A helical minibinder against a SycD/LcrH chaperone

A phenylalanine, set among methionines and a neighbouring tyrosine, marks this site on a SycD/LcrH family type III secretion chaperone from Gammaproteobacteria. Every structure and outcome here comes from prediction, and no affinity was measured.

Target sequence: MTTTEKADQTPATPEDLLDFFASGGAIRDLRAISDESIEAMYSMAYSLYESGKYQDAHKVFQFLCYLDHYQSKYFIGLGACRQMMKQYQLAIDAFSYASVLDANDPRPPFYGAECHLALGNLKEAESGFTAAIHWANENQEYQSLKQHAEQKLRVVTATLKKQEDVK

Starting binder: MSKKEELEILEEMLEQVEESKELPKLVAKAIKKALSKGSGLTPEEKVRLALLFRAMNLADNFPDDFADFIESVIEIIKKSK

Modelled complex:
Amino acid sequence: MTTTEKADQTPATPEDLLDFFASGGAIRDLRAISDESIEAMYSMAYSLYESGKYQDAHKVFQFLCYLDHYQSKYFIGLGACRQMMKQYQLAIDAFSYASVLDANDPRPPFYGAECHLALGNLKEAESGFTAAIHWANENQEYQSLKQHAEQKLRVVTATLKKQEDVK
Amino acid sequence: MSKKEELEILEEMLEQVEESKELPKLVAKAIKKALSKGSGLTPEEKVRLALLFRAMNLADNFPDDFADFIESVIEIIKKSK
């Protein structure tokens, strides 16, 4: 049941929807929903995550990802929830998409590498930590993340060398 | 955020959830049709539609119980003092 007529002001035909999305539109642009409401929803998801309510945070992040599929921070949040719920492959998929949206952000490759490590995918973890170090660069915001990635990379690299020594 | 503001946001989310039940399916169907039929889309337009389709799949476990979740939070807030 539709509760407002504003919500039905989306293009009426599949062709109209295709034109809208092909031009770079997002669902939030079709909805009568304010920037303030979106920001409040993000704050709610973040608060739920910080409280350890990962399933609930996940639901709100899913909705945000649906509303604005161009906003990388929503997919980082989605991935983070999945990581904490130990849904490692689903988290990797979300972080991978976030990297497509913002290739310069070191967070998706870092968290994706952690998920790969949890799955035993050492080569993929090595690649992800290396990428995180690269994109963190000299950005002061990410120097702590960079240091953690360097520590994890050293361990992963050493483990891979030991495995190569065993035929 | 005030209790009134929280309730307004949650009620807006509930409305959007109801309206969102059919739109993802319509969008996915339209995208699949356009990409398969050679719709005259530019490469950039095809990339945008592929991104949307991928994002919808990532978000698509849009939970059947999300409305129930939002309704339960609304009730808790209304009963709080």
């Amino acid at each position: 049941m539709t509760t407002t007529e504003k919500a039905d002001q989306t293009p009426a035909t599949p062709e109209d929807l295709l034109d809208f999305f092909a031009s770079g539109g997002a669902i939030r642009d079709l909805r009568a929903i304010s920037d303030e409401s979106i920001e409040a929803m993000y704050s709610m998801a973040y608060s739920l995550y910080e409280s350890g309510k990962y399933q609930d945070a996940h639901k709100v992040f899913q909705f945000l990802c649906y509303l604005d599929h161009y906003q990388s921070k929503y997919f980082i949040g989605l991935g983070a929830c999945r990581q904490m719920m130990k849904q490692y492959q689903l988290a990797i998929d979300a972080f991978s998409y976030a990297s497509v949206l913002d290739a310069n952000d070191p967070r998706p490759p870092f968290y994706g590498a952690e998920c790969h490590l949890a799955l035993g995918n050492l080569k993929e973890a090595e690649s992800g930590f290396t990428a995180a170090i690269h994109w963190a660069n000299e950005n002061q915001e990410y120097q702590s993340l960079k240091q953690h990635a360097e520590q994890k990379l050293r361990v992963v690299t050493a483990t891979l060398k030991k495995q190569e020594d065993v035929k | 955020m005030s209790k009134k503001e929280e309730l307004e946001i949650l009620e807006e989310m509930l409305e959007q959830v109801e309206e969102s039940k059919e739109l993802p399916k319509l969008v996915a169907k339209a995208i699949k049709k356009a990409l398969s039929k050679g719709s005259g889309l530019t490469p950039e337009e095809k990339v945008r539609l592929a991104l949307l389709f991928r994002a919808m799949n990532l978000a698509d476990n849009f939970p059947d119980d999300f409305a129930d979740f939002i309704e339960s939070v609304i009730e808790i807030i209304k009963k709080s003092k």

That phenylalanine is the target's Phe63, which at the start met helices 1 and 4 of the 81-residue, four-helix binder. Helix 2 lay along the target's Leu17, Leu18 and Phe21, and helix 3 reached its Phe75 and Tyr97. Each trial made swaps in the reference, the best binder so far.

Trial 1 made L10F and M13A in helix 1, and the modelled interface was essentially unchanged. The new ring kept the target's Met44 and added Ala40. Alanine gave up methionine's contacts with the target's Met44 and Phe63 and only grazed Met41. Gain and loss may have cancelled, and the reference stayed.

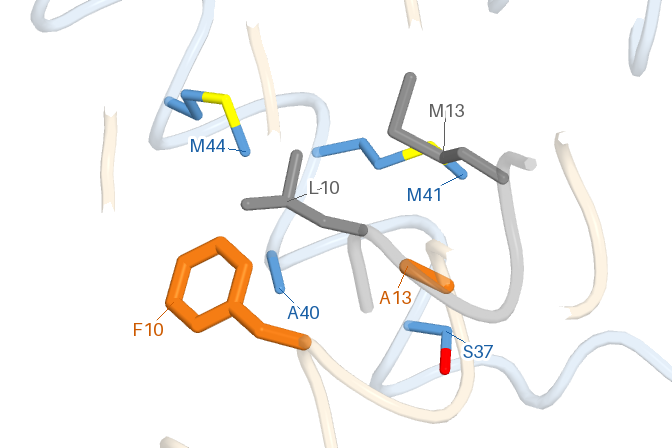
M13A and L10F near target Ser37, Ala40, Met41 and Met44, with the old binder laid onto the new pose (old side chains gray, new orange, target residues blue). Throughout, dashed lines are the polar contacts of just the one model drawn; a bond that most other predictions lack is treated as absent in the text.

Trial 2 paired L10M with L23I, in helix 2, with no appreciable effect on predicted stability. Methionine met the target's Met44 just as leucine had, while isoleucine traded the target's Leu17 for Ile27 and Tyr66. One hydrophobic contact seems to have stood in for another, and neither swap was kept.

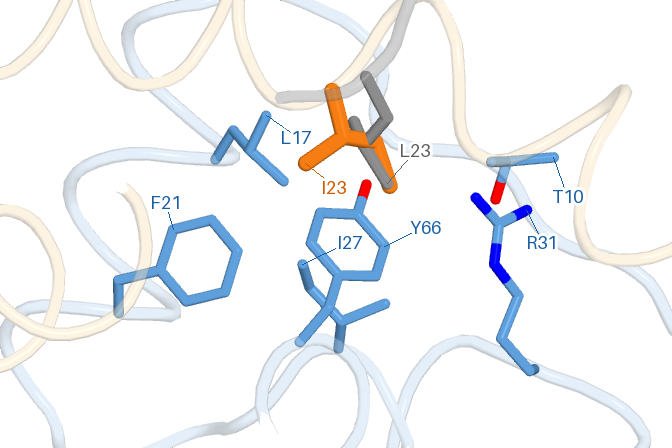
L23I with target Leu17, Phe21, Ile27, Arg31 and Tyr66.

Trial 3 combined E19H, S20W and L58I, and the modelled interface held level. Position 19, ending helix 1, lost a backbone hydrogen bond to the target's Arg31. In the adjoining loop, tryptophan lay against that arginine, replacing serine's hydrogen bond to the target's Tyr66. After helix 3, isoleucine preserved leucine's contacts with the target's Phe75, Asp93, Ala94 and Tyr97. The reference stood.

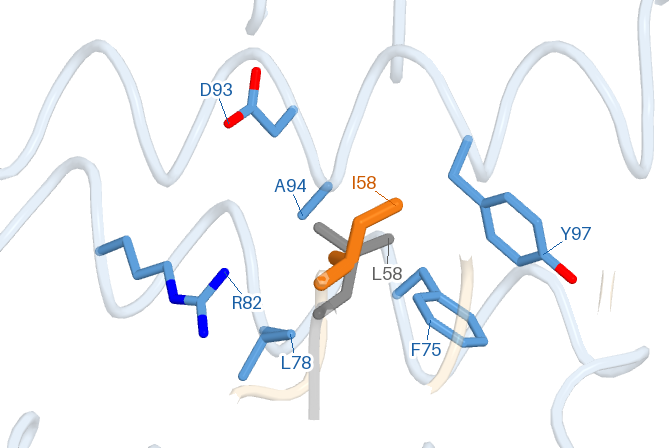
L58I with target Phe75, Arg82, Asp93, Ala94 and Tyr97.

Trial 4, A55V in helix 3 and F66Y in helix 4, was predicted to destabilize the complex and was discarded. Valine kept alanine's partners, the target's His69, Phe75 and Tyr97. Tyrosine gained a hydrogen bond to the target's Gln62 but lost Val60, and the binder's Asp65 lost its salt bridge to the target's Lys59. Either crowding at 55 or a hydroxyl in a hydrophobic contact could have been responsible.

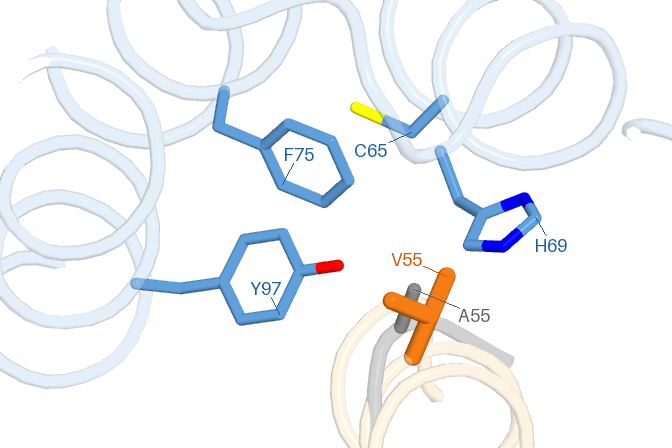
A55V with target Cys65, His69, Phe75 and Tyr97.

In trial 5, L10F and A34I left the modelled interface much as it was. This time the phenylalanine found no stable partner, and isoleucine, in helix 2, simply inherited alanine's contact with the target's Leu18. The extra bulk reached nothing new, and both were dropped.

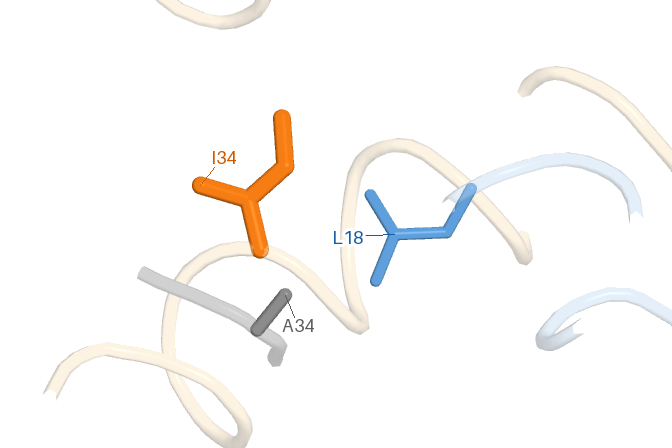
A34I with target Leu18.

Trial 6 made L10M and P24A, and predicted stability hardly moved. Methionine again met the target's Met44, and alanine in helix 2 touched the target's Tyr66 as proline had. That contact apparently did not need the proline ring. The reference was retained.

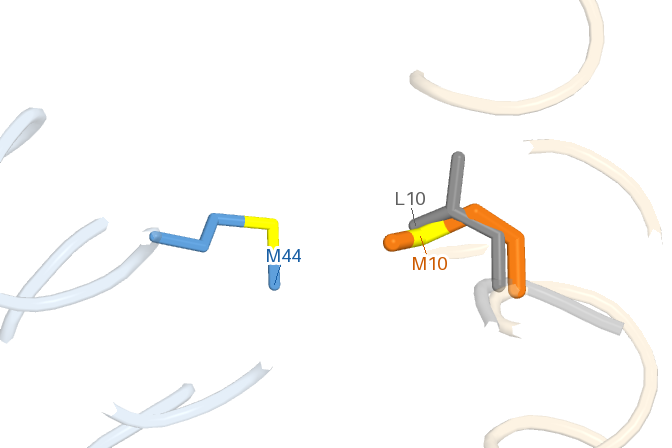
L10M with target Met44.

With R54F and F66R in trial 7, the modelled interface deteriorated, and neither was kept. In helix 3, phenylalanine lost arginine's hydrogen bond to the target's Ser96 and its contact with Tyr97. At 66, the ring had covered the target's Lys59, Val60 and Phe63, whereas arginine only brushed Tyr66. A positive charge plausibly suits that hydrophobic, lysine-edged patch poorly, though its effect was not isolated.

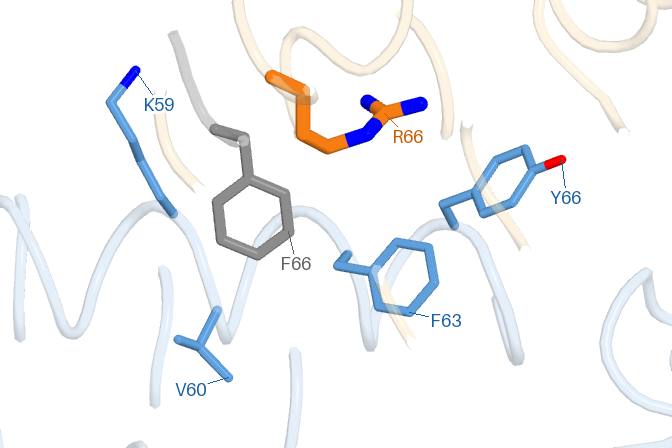
F66R with target Lys59, Val60, Phe63 and Tyr66.

Trial 8 brought together M13L, L51Y and L58E, which were predicted to destabilize the complex and were rejected. The binder could not be placed reliably, so there were no new contacts to read. Leu51, in helix 3, had touched the target's Tyr97. Glutamate at 58 would have put a charge among aromatic rings and beside the target's Asp93, a reasonable but unproven suspect.

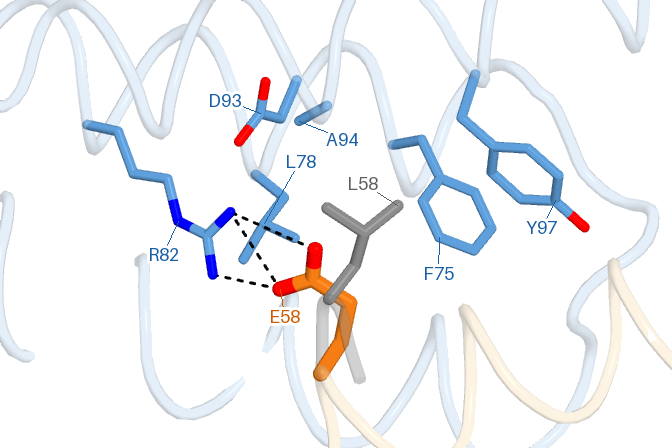
L58E with target Phe75, Leu78, Arg82, Asp93, Ala94 and Tyr97.

Trial 9 made A30Q and R54N, and the modelled interface was about the same. Glutamine in helix 2 rested on the target's Pro14, which alanine had only skimmed. Asparagine kept the target's Tyr97 but lost Ser96, suggesting that this hydrogen bond was dispensable in trial 7 too. The reference did not change.

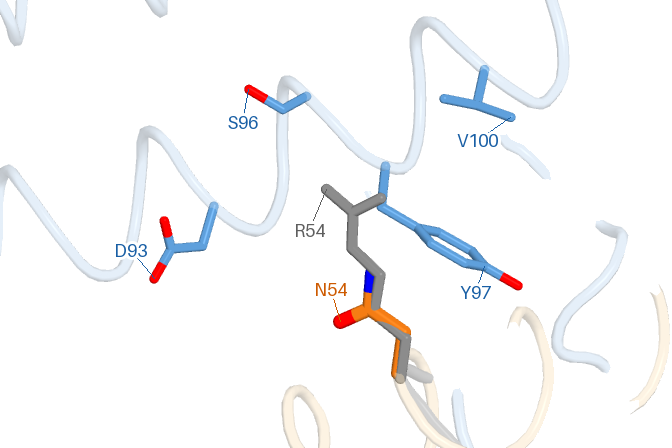
R54N with target Asp93, Ser96, Tyr97 and Val100.

In trial 10, E6G, S20D and N61I improved the modelled interface, and the design became the reference. Aspartate exchanged serine's bond to the target's Tyr66 for a salt bridge with Arg31. Isoleucine, in the loop before helix 4, lay against the target's Gln62, which asparagine had scarcely reached, and Tyr66. Position 6, in helix 1, had no lasting contact either way.

The binder also shifted: its Lys33 paired with the target's Glu15, and its Leu10 left the target's Met44. Charge pairing and added hydrophobic contact may both have helped, but the credit cannot be divided.

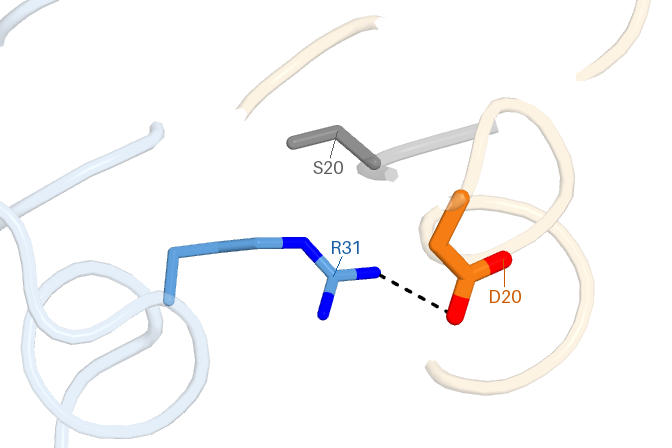
S20D with target Arg31, the old binder laid onto the new pose.

Trial 11, L26S and A55L, made the modelled interface deteriorate sharply and was set aside. In helix 2, serine lost leucine's contact with the target's Leu17 and only grazed Pro14. Leucine at 55 kept alanine's partners, but the binder moved and its Asp20 lost the salt bridge. As in trial 4, enlarging Ala55 accompanied a setback, which hints at limited room, although the lost hydrophobic contact could also explain it.

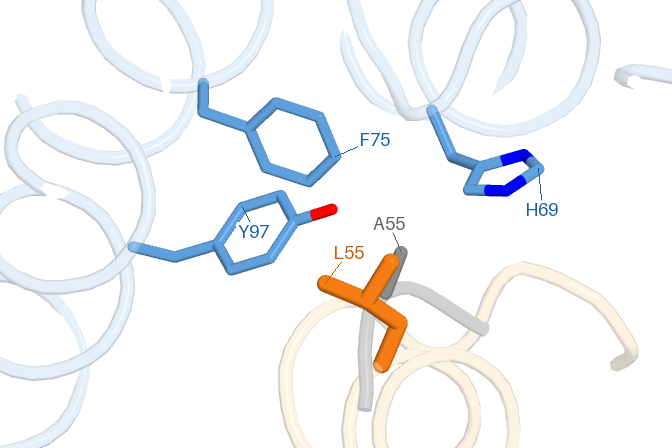
A55L with target His69, Phe75 and Tyr97.

Trial 12 combined L10F with L51A, a pair predicted to stabilize the complex, and both were carried forward. Where Leu10 had lacked a steady partner, the ring now sat among the target's Ile33, Ile38, Met41, Phe63 and Leu67. Alanine largely let go of the target's Tyr97, the pose shifted again, and the binder's Leu7 gained the target's Ala40, Met41 and Met44.

A hydrophobic pocket suits an aromatic ring, yet L10F had brought no net gain in trials 1 and 5. Its fit probably depended on the trial 10 swaps, the smaller residue at 51, or both.

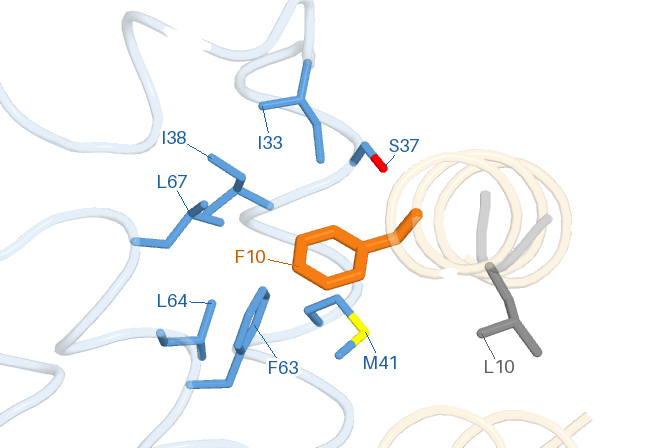
L10F with target Ile33, Ser37, Ile38, Met41, Phe63, Leu64 and Leu67.

Trial 13 made I9L and E18V in helix 1, and the modelled interface improved, giving a new reference. Leucine, like isoleucine, only skimmed the target's Ser37, and now Ile33 as well. Position 18 had no steady partner before or after, and the binder's Met13 lost the target's Phe63. The contacts do not explain this gain.

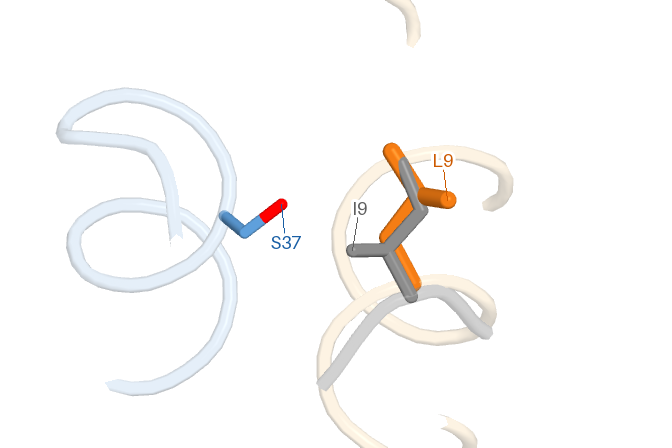
I9L with target Ser37.

Trial 14, M13A and M56I, was predicted to destabilize the complex severely, so the reference stayed. Alanine lost methionine's contact with the target's Arg31 and nearly all of that with Ile33. At the end of helix 3, isoleucine kept the backbone hydrogen bonds to the target's Gln62 and Arg82 and the contacts with Cys65 and Phe75, but lost Tyr66. M13A had been tolerated in trial 1, though in a different pose.

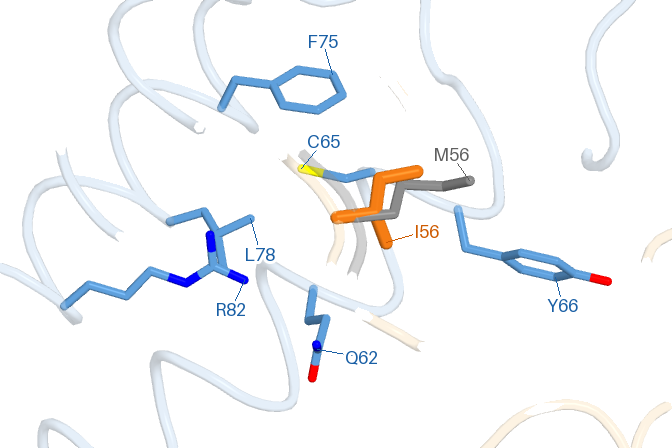
M56I with target Gln62, Cys65, Tyr66, Phe75, Leu78 and Arg82.

In trial 15, M1G and M56I caused a steep deterioration of the modelled interface and were also rejected. Glycine at the binder's N terminus all but released the target's Glu36, and isoleucine again lost Tyr66. M56I was never tested alone, but the repeat suggests that methionine's long, flexible chain fits where a shorter, branched one does not.

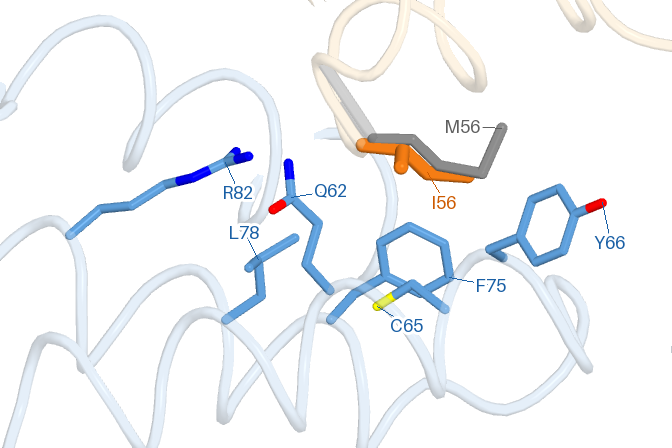
M56I with target Gln62, Cys65, Tyr66, Phe75, Leu78 and Arg82.

Trial 16 made N57Q and S80I, which were predicted to destabilize the complex greatly and were not kept. In the loop after helix 3, asparagine had touched the target's Leu90 and made a backbone hydrogen bond to Gln62, and glutamine did neither. Isoleucine in helix 4 added the target's Leu48 to serine's contact with Met44. The longer amide may have disturbed the loop, or the added bulk may have displaced the binder.

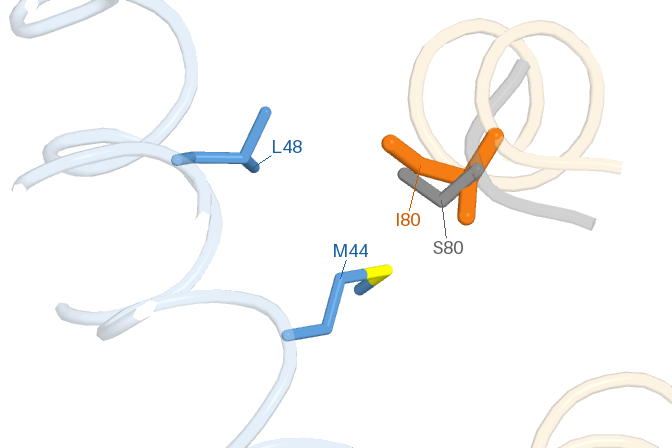
S80I with target Met44 and Leu48.

With L14Y and K33Y in trial 17, the modelled interface deteriorated markedly and the reference stood. Leu14, in helix 1, had rested on the target's Phe63, while Lys33, in helix 2, had lain against the target's Leu18 and paired with Glu15. Neither tyrosine held a contact, and the pose moved. Losing the aliphatic fit, the charge pair or both probably accounts for it.

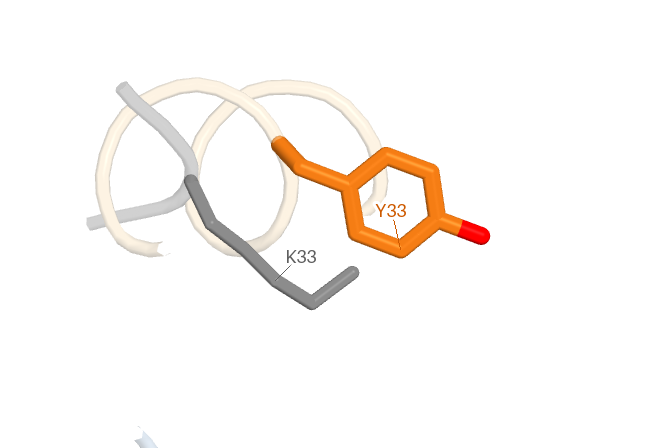
K33Y, with the old binder laid onto the new pose and no target residue close enough to draw.

The best design was that of trial 13, carrying E6G, I9L, L10F, E18V, S20D, L51A and N61I. Its interface was confidently modelled and predicted to be far better than the starting one.

Final binder: MSKKEGLELFEEMLEQVVEDKELPKLVAKAIKKALSKGSGLTPEEKVRLAALFRAMNLADIFPDDFADFIESVIEIIKKSK

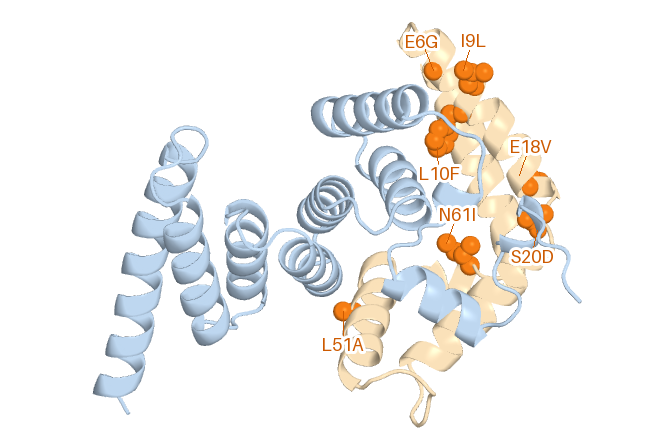
The final complex, with the target pale blue, the binder pale orange and side chains that differ from the start as orange spheres.

The predictions favor a hydrophobic interface edged with complementary charges, though every position was tested alongside others. In the final pose, binder position 10 wants an aromatic ring in the pocket beside the target's Phe63 and Met41, supported by Leu7, Met13 and Leu14. The binder's Met56 supplies a flexible chain against the target's Cys65, Tyr66 and Phe75, with Ala55 staying small and Asn57 holding the adjoining loop. Hydrophobic residues at binder positions 26, 49 and 53 cover the target's Leu17, Leu18 and Phe21, while Phe69, Ile76 and Ile77 span its Phe63 and Met44. At the rim, the models favor an acid at 20 for the target's Arg31 and a lysine at 33 for its Glu15.

The swaps to avoid, on these predictions, are larger residues at 55, isoleucine at 56, glutamine at 57, serine at 26, tyrosine at 14 or 33, and charged or more polar replacements at 58 and 66. Bulk at 80 is also suspect. A swap that looks neutral in one pose can still be worth revisiting once the binder has moved.